Designing a minibinder against an AbrB/MazE/SpoVT family protein

This site on an AbrB/MazE/SpoVT family DNA-binding domain-containing protein posed a problem of mixed chemistry. Its helices carried leucines, isoleucines and valines among arginines, lysines and glutamates, so a binder had to cover nonpolar surface while accommodating charges of both signs. All structures and binding outcomes here were computed, not measured.

Target sequence: MPIVKIGRSRQITIPKKLFDALALKEGDYVEVERRGNRIILTPKLLLDREEAKAELFKLIDRIRKRNEDLRPEEVEEIIAEALEEVRAKKR

Starting binder, 68 residues: MKLSRREKGKKALEKLKSILSEPLSKEDEKFIIKTGLGISDEELEELAKLIKKNAPYFADIVKEYDFN

Predicted complex (target, then binder):
């Protein structure tokens, strides 16, 4: 397990093995958080992906609840008709 | 002007096809139409932004969302 020395201005060098394992590149961002006696670095891209996914699921859930009055077969018919109309138009 | 749920689902698909420059699978198209039923214009803009953010992983996200 690599050990790194804290340098001036509270700087540390992320060991290359860990850097590459997280698919980080020079210029990327990490979010920094204290958790107990630990400092956790999370790649910003991963946080953005998970945050965007969570927001997407929240929006989809809200719309799905709005359509709870529709029966499942009704929903499938609407989808099938919409697909036919869109694909016919594409010709 | 108010659109039926079906028309709003179609609008969502057409908007997202224009954003996602690649052909969508039939399963992805069904997912988008289903998600867009009764969607408001504001929600459609939000959906478009979120789908664009997730574009590299969209197929995986579709599998992760459970409609049950």
């Amino acid at each position: 397990m690599p050990i790194v020395k804290i340098g001036r201005s509270r700087q540390i060098t992320i060991p290359k093995k860990l850097f590459d394992a997280l698919a980080l590149k020079e210029g990327d961002y990490v979010e920094v958080e204290r958790r107990g006696n630990r400092i956790i670095l999370t790649p910003k891209l991963l946080l953005d992906r998970e945050e965007a996914k969570a927001e997407l699921f929240k929006l989809i859930d809200r719309i799905r609840k709005r359509n709870e009055d529709l029966r499942p077969e009704e929903v499938e018919e609407i989808i099938a008709e919409a697909l036919e109309e869109v694909r016919a138009k594409k010709r | 002007m108010k659109l039926s749920r079906r028309e709003k689902g179609k609008k969502a698909l057409e908007k997202l096809k224009s954003i996602l420059s690649e052909p969508l699978s039939k399963e992805d198209e069904k997912f988008i139409i289903k998600t867009g039923l009764g969607i408001s214009d504001e929600e459609l803009e939000e959906l478009a932004k979120l789908i664009k953010k997730n574009a590299p992983y969209f197929a995986d996200i579709v599998k992760e969302y459970d409609f049950n």

Each design was built on the incumbent, the best binder up to that point, and compared with it. Replaced residues belong to the binder, and their contact partners to the target.

Design 1. Glu29Pro/Asn54Trp replaced a glutamate that touched target Leu83 and paired with Arg87, and an asparagine resting on Ala52. With these in place, predicted binding fell sharply. No reliable pose emerged. Proline may have disrupted the binder's second helix, or tryptophan may have been too bulky.

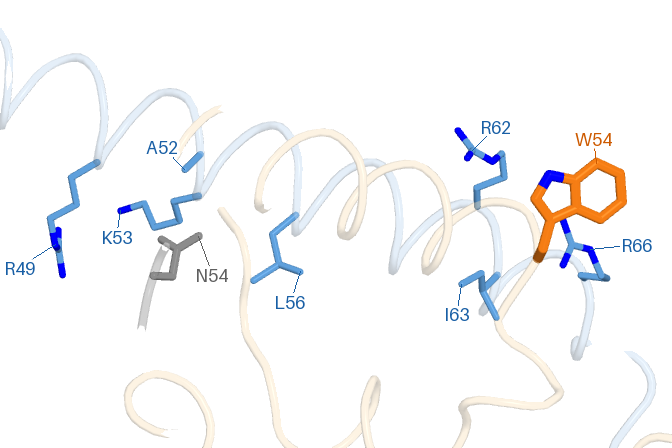
Asn54Trp overlaid on the earlier pose near target Ala52, Lys53 and Leu56, with the old side chain gray, the new one orange and target residues blue. Each close-up shows one of several predicted models, with close polar atoms joined by dashes; the text follows the consensus of the predictions, so the two can differ.

Design 2. Leu37Met/Glu43Asp changed a leucine whose backbone hydrogen-bonded to target Asn67, and a glutamate that touched Leu59 and formed salt bridges with Arg62 and Arg66. Carrying these, the binder was predicted to be weaker than the incumbent. Met37 packed against Asn67, Val75 and Ile78, but Asp43 lost Arg66, perhaps because its shorter side chain fell short in this pose.

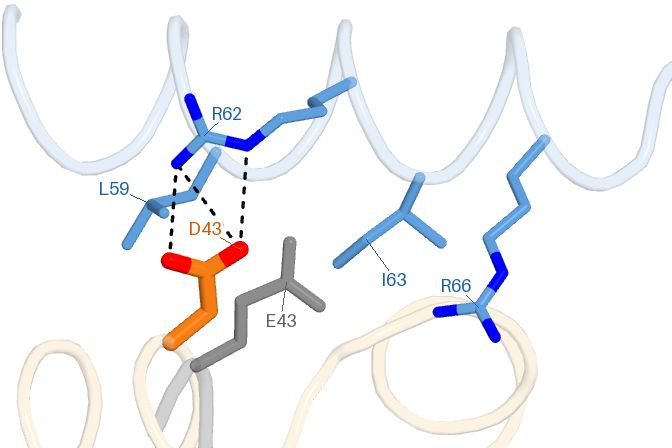
Glu43Asp beside target Leu59, Arg62 and Arg66.

Design 3. Gly38Ala/Ile61Phe altered a glycine with a backbone hydrogen bond to target Arg66, and an isoleucine lying against Lys53 and Phe57. The modelled binder held the target more firmly and became the incumbent. Ala38 kept the hydrogen bond and added packing on Arg66, while Phe61 spread across Arg49, Ala52, Lys53 and Leu56. Alanine's preference for helices and the ring's broader coverage could each have helped.

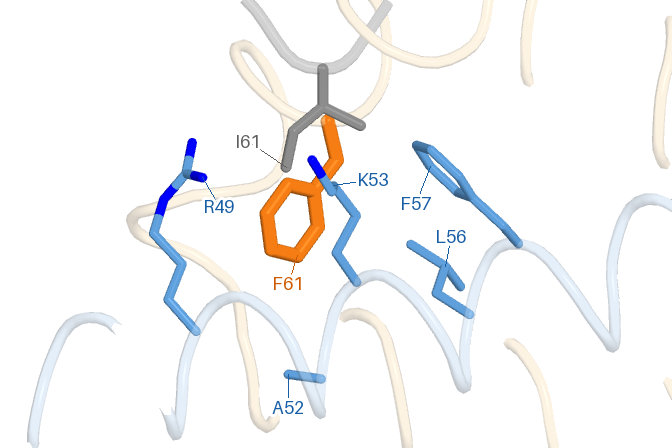
Ile61Phe among target Arg49, Ala52, Lys53, Leu56 and Phe57.

Design 4. Ile39Ala/Glu43Gln/Leu50Phe replaced a loop residue on target Ile63, the acid pairing with Arg62 and Arg66, and a leucine on Glu55 and Leu56. The combination produced much looser predicted binding. No dependable pose was found, though losing both nonpolar bulk and charge near Ile63 was a plausible cause.

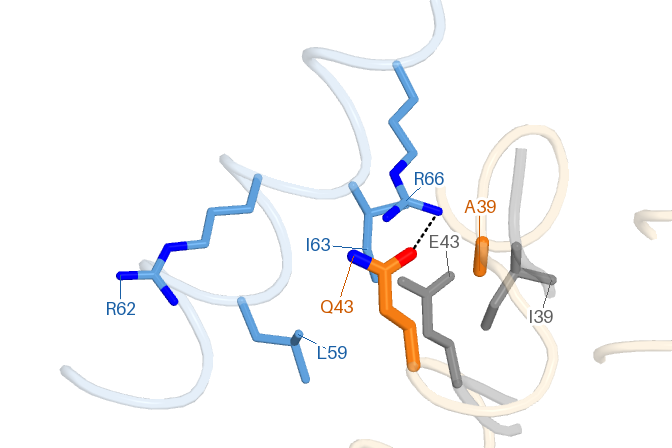
Glu43Gln and Ile39Ala near target Arg62, Ile63 and Arg66.

Design 5. In Lys26Glu/Lys34Glu/Glu43Asp, the original Lys26 had grazed target Arg87, Lys34 had lain along Arg64, Val75 and Ile79, and Glu43 had paired with Arg62 and Arg66. This binder was expected to bind far more loosely. Yet Glu34 turned a like-charge encounter with Arg64 into a salt bridge, Asp43 kept its arginine partners, and Glu26 still only grazed Arg87. The contacts did not explain the loss.

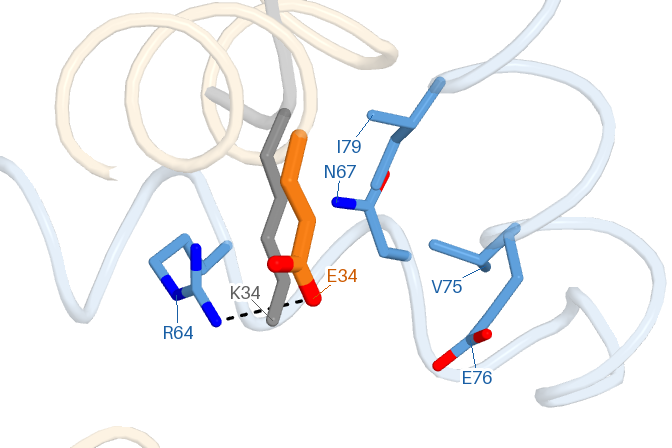
Lys34Glu near target Arg64, Asn67, Val75 and Ile79.

Design 6. Arg6Lys/Lys26Glu/Tyr57Asn changed an arginine lying along target Ile78, Glu81, Ala82 and Glu85, the lysine near Arg87, and a tyrosine on Arg49. Predicted affinity rose, and all three replacements were carried forward. Lys6 paired with Glu81 as well as Glu85, Glu26 packed on Leu83 and paired with Arg87, and Asn57 scarcely reached Arg49. Better charge matching may have contributed, but no single replacement could claim the gain.

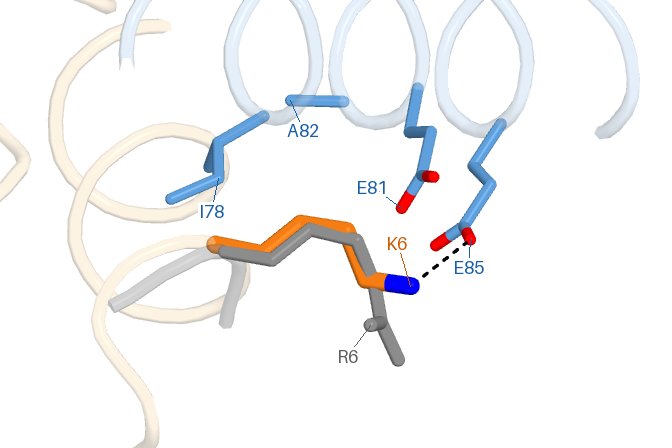
Arg6Lys facing target Ile78, Glu81, Ala82 and Glu85.

Design 7. Lys17Ser/Glu26Lys replaced a lysine close to target Lys90 and reversed the glutamate paired with Arg87. With these in place, computed binding stayed about level, and the incumbent remained. Ser17 made no lasting contact, Lys26 touched only Leu83, and binder Glu29 gained a salt bridge to target Lys90. Either the changes offset each other or the pairing at position 26 mattered little.

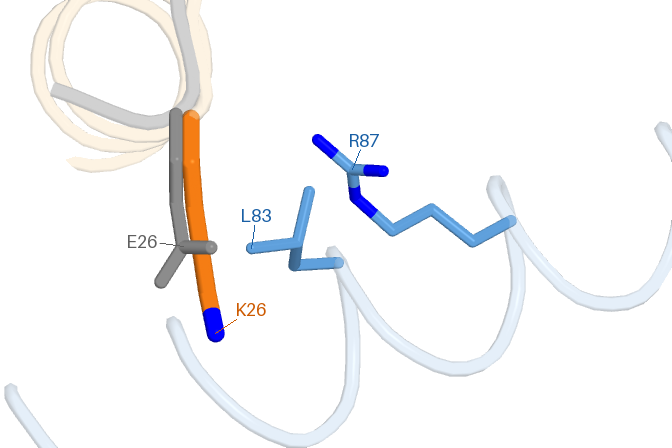
Glu26Lys beside target Leu83 and Arg87.

Design 8. Lys34Phe/Ile51Tyr replaced the lysine that packed on target Arg64, Val75 and Ile79 and hydrogen-bonded to Asn67 through the backbone, plus an isoleucine brushing Leu56. The binder was predicted to be much weaker than the incumbent. Phe34 kept only Val75 and Ile79, and Tyr51 found no steady partner. Binder Phe31 and Thr35 also lost their hydrogen bonds to target Arg64, suggesting a disturbed fit in the middle of the site.

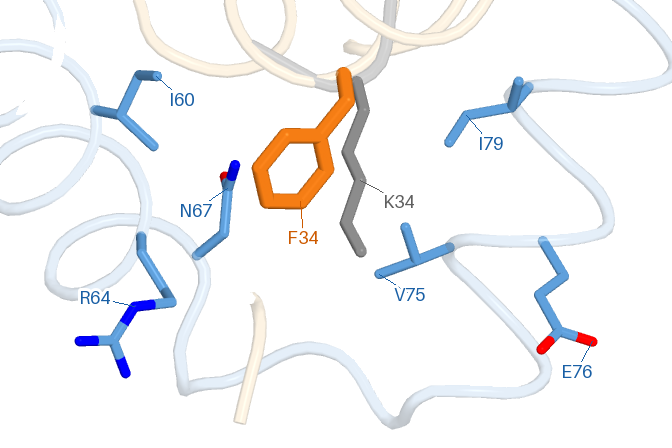
Lys34Phe near target Arg64, Asn67, Val75 and Ile79.

Design 9. Glu26Gln/Glu43Arg/Glu46Leu removed acids that had paired with target Arg87, with Arg62 and Arg66, and with Arg62, respectively. The modelled binder held the target far less firmly. It had no trustworthy pose, possibly because an arginine now faced arginines while the neighboring acid was also gone.

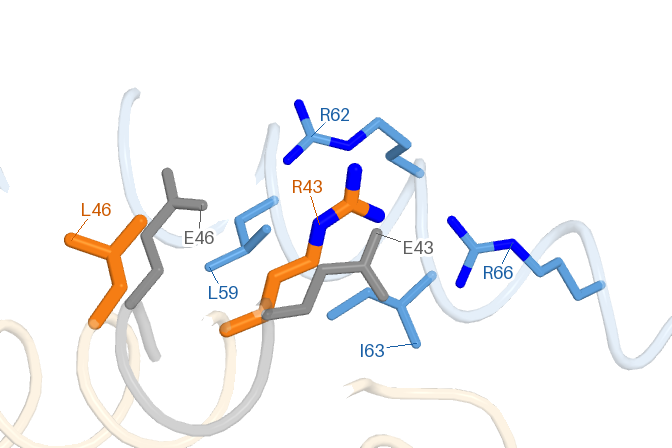
Glu43Arg and Glu46Leu overlaid on the earlier pose near target Leu59, Arg62 and Arg66.

Design 10. Leu50Phe/Phe61Tyr/Glu64Met changed the leucine on target Glu55 and Leu56, the ring spanning Arg49 to Leu56, and a glutamate paired with Arg49 and Lys53. Together they produced much looser predicted binding. Tyr61 kept its packing and added a hydrogen bond to the Arg49 backbone, and Phe50 sat on Ala52 and Leu56. Met64 merely touched Lys53, so the missing salt bridges were one likely cost, along with binder Phe31 and Lys34 slipping off target Arg64.

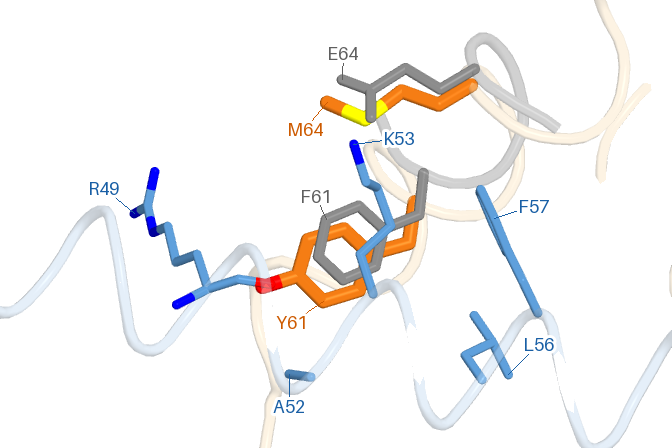
Phe61Tyr and Glu64Met near target Arg49, Lys53, Leu56 and Phe57.

Design 11. Glu14Lys/Glu43Trp/Ile51Val altered a glutamate with no steady partner, the acid facing target Arg62 and Arg66, and the isoleucine brushing Leu56. This binder was expected to bind far more loosely. No convincing pose remained. Trading a charge-matched acid for a bulky ring was the most obvious suspect.

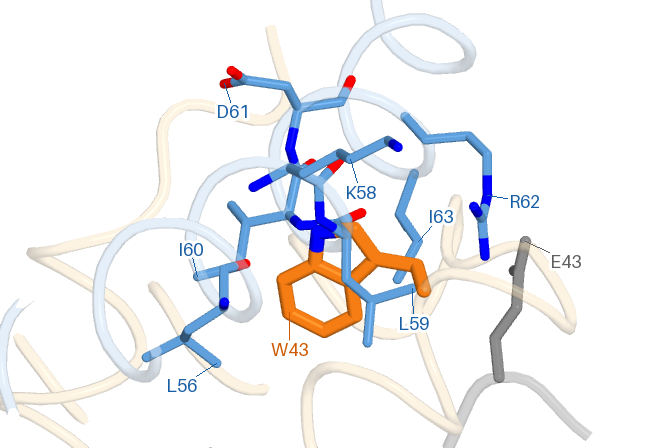
Glu43Trp overlaid on the earlier pose near target Leu59, Arg62 and Ile63.

Design 12. Phe31Ala/Glu43Asp shortened a phenylalanine that packed on target Ile60 and Arg64, with a backbone hydrogen bond to the latter, and the glutamate paired with Arg62 and Arg66. Predicted affinity fell steeply. Asp43 retained its salt bridges, but Ala31 lost steady contact, and binder Lys34 and Thr35 lost interactions with target Arg64. The ring may have supported that whole patch.

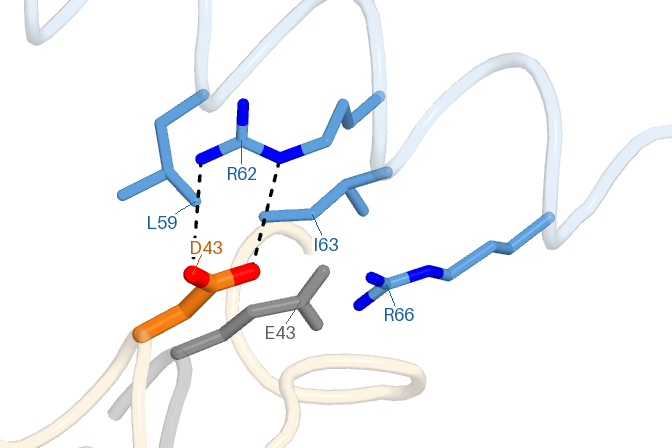
Glu43Asp with target Leu59, Arg62, Ile63 and Arg66.

Design 13. Ile33Val/Leu50Glu replaced an isoleucine nestled against target Ile79, Ala82 and Leu83, and the leucine on Glu55 and Leu56. With these in place, computed binding dropped sharply. The pose was uncertain. Valine may have underfilled its patch, while Glu50 would have put an acid beside target Glu55 and nonpolar Leu56.

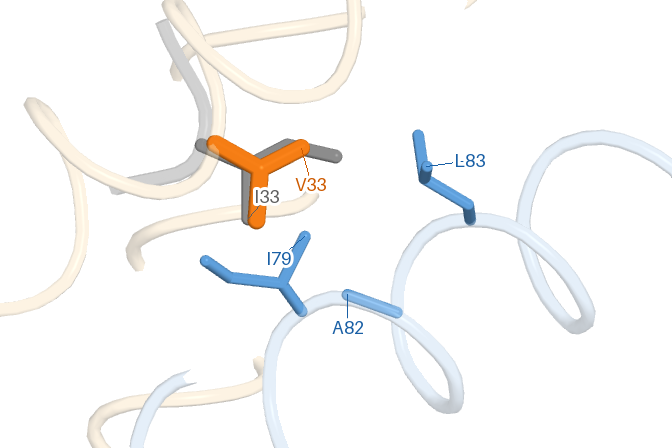
Ile33Val near target Ile79, Ala82 and Leu83.

Design 14. Leu16Val/Ala38Gly/Leu50Phe changed a leucine without steady target contact, the alanine on target Ile63 and Arg66, and the leucine on Glu55 and Leu56. The binder was predicted to be weaker than the incumbent. Val16 stayed out of contact, Gly38 kept only its backbone hydrogen bond, and Phe50 traded Glu55 for Ala52. Binder Phe31 again let go of target Arg64, so both lost packing and a shifted fit may have counted.

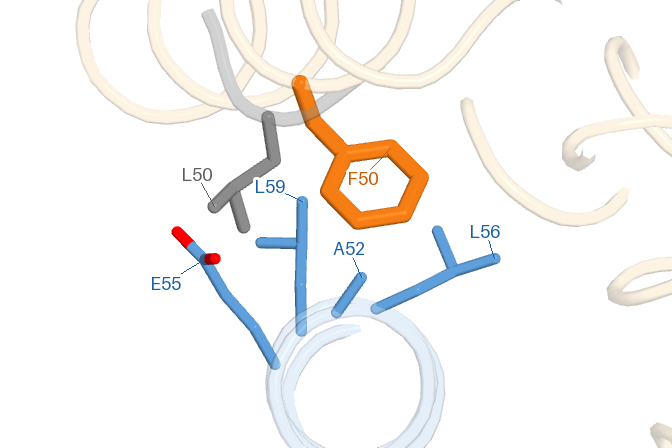
Leu50Phe near target Ala52, Glu55 and Leu56.

Design 15. Ile33Trp/Leu37Lys replaced the isoleucine on target Ile79, Ala82 and Leu83, and a leucine on Ile78. The modelled binder held the target far less firmly. No pose could be trusted. Tryptophan may have crowded the patch, and lysine brought a charge to a nonpolar contact.

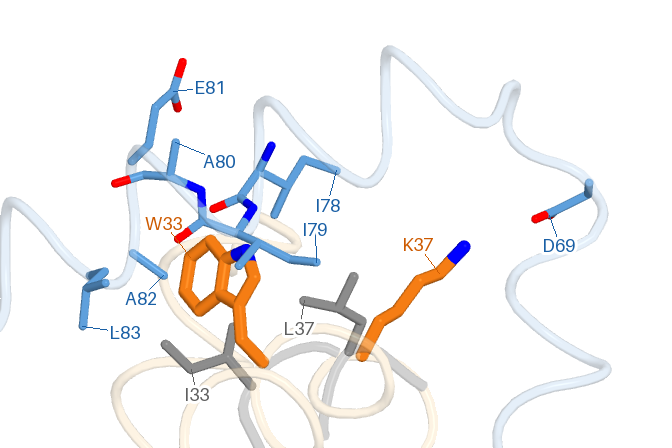
Ile33Trp and Leu37Lys overlaid on the earlier pose near target Ile78, Ile79, Ala82 and Leu83.

Design 16. Lys30Arg/Asn68Gln changed a lysine lying on target Ile79 and Leu83, and the terminal asparagine, which had no steady partner. The pair produced tighter predicted binding, making this the incumbent. Arg30 kept the same partners, and Gln68 packed on Phe57. Glutamine's extra reach may have helped, although the replacements were not tested separately.

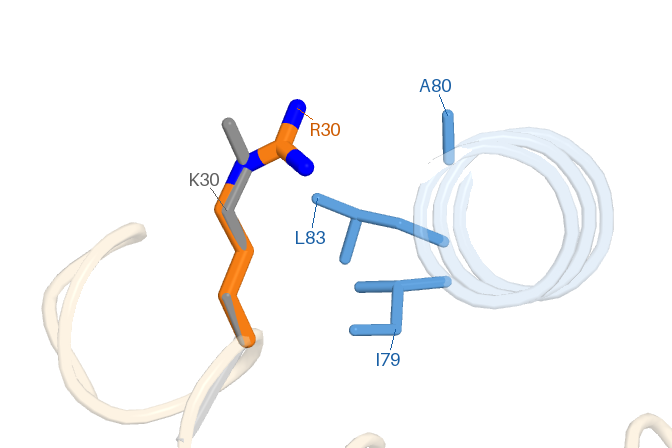
Lys30Arg beside target Ile79, Ala80 and Leu83.

Design 17. Glu42Ala/Glu43Gln/Leu50Phe replaced a glutamate without steady contacts, its neighbor paired with target Arg62 and Arg66, and the leucine on Glu55 and Leu56. This binder was expected to bind far more loosely. Ala42 found no partner and Phe50 added Ala52, but Gln43 kept only packing on Ile63. Binder Phe31 and Ala38 lost backbone hydrogen bonds to target Arg64 and Arg66, suggesting a loosened grip on the arginine cluster.

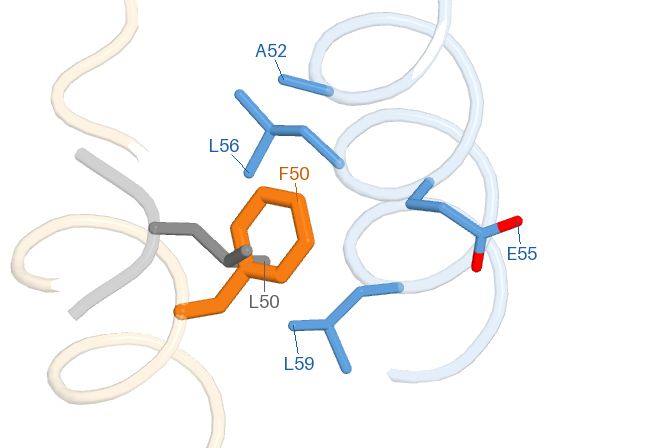
Leu50Phe with target Ala52, Glu55, Leu56 and Leu59.

Design 18. Glu43Gln/Leu47Phe/Leu50Phe changed that same arginine-paired glutamate, a leucine on target Leu59, and the leucine on Glu55 and Leu56. Predicted affinity fell steeply. Both rings gained partners, Phe47 reaching Leu56 and Phe50 reaching Ala52 and the target's own Leu47, but Gln43 only skimmed Arg66. The same backbone hydrogen bonds disappeared, and extra packing apparently did not make up for the lost polar contacts.

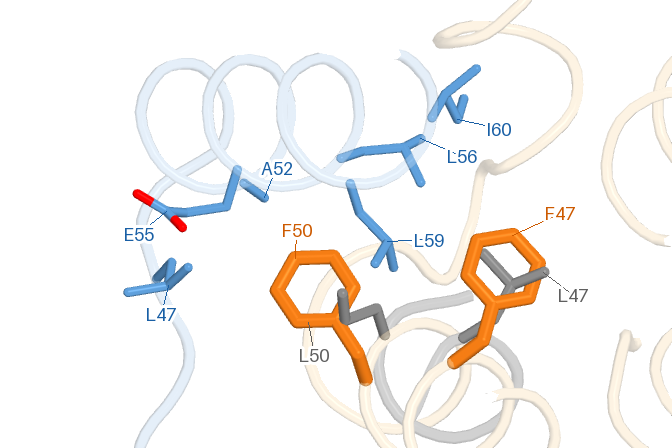
Leu50Phe and Leu47Phe near target Leu47, Ala52, Leu56 and Leu59.

The best binder overall was design 16, which carried Arg6Lys/Lys26Glu/Lys30Arg/Gly38Ala/Tyr57Asn/Ile61Phe/Asn68Gln. It was predicted to bind far better than the start, with a confidently modelled interface.

Final sequence: MKLSRKEKGKKALEKLKSILSEPLSEEDERFIIKTGLAISDEELEELAKLIKKNAPNFADFVKEYDFQ

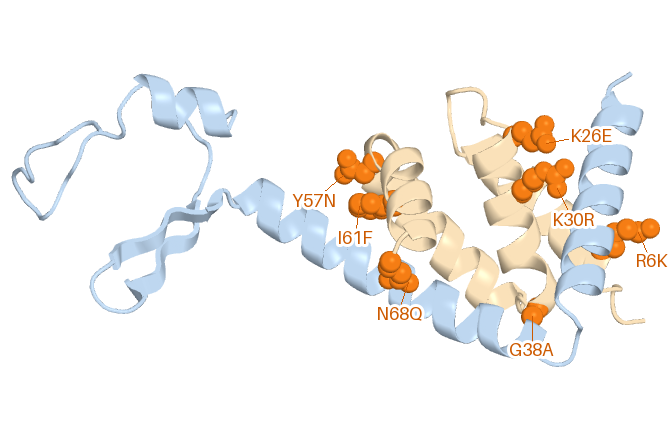
The final complex, with the target pale blue, the binder pale orange and side chains that differ from the start as orange spheres.

Since replacements always came in groups, the preferences at individual positions remained inferences. The predictions favored a nonpolar core of well-fitted side chains: binder Phe31 on target Ile60 and Arg64, Ile33 on Ile79, Ala82 and Leu83, Leu37 on Ile78, Ala38 on Arg66, Leu47 and Leu50 on Leu59 and Leu56, and Phe61 across Arg49 to Leu56. Long polar side chains also served as packing, with binder Arg30 and Lys34 on target Ile79 and Gln68 on Phe57.

Around that core, they favored complementary charges: binder Glu43 and Glu46 facing the target's Arg62 and Arg66 patch, Glu64 facing Arg49 and Lys53, and Lys6 and Lys10 facing the Glu81 and Glu85 patch. The charge at binder position 26 appeared negotiable. Every design that replaced binder Glu43, Leu50, Ile33 or Lys34 had weaker predicted binding, even when it gained contacts. The predictions therefore favored leaving those positions alone, keeping proline out of the contact helices, and avoiding extra bulk wherever it came at the expense of the contacts around target Arg64.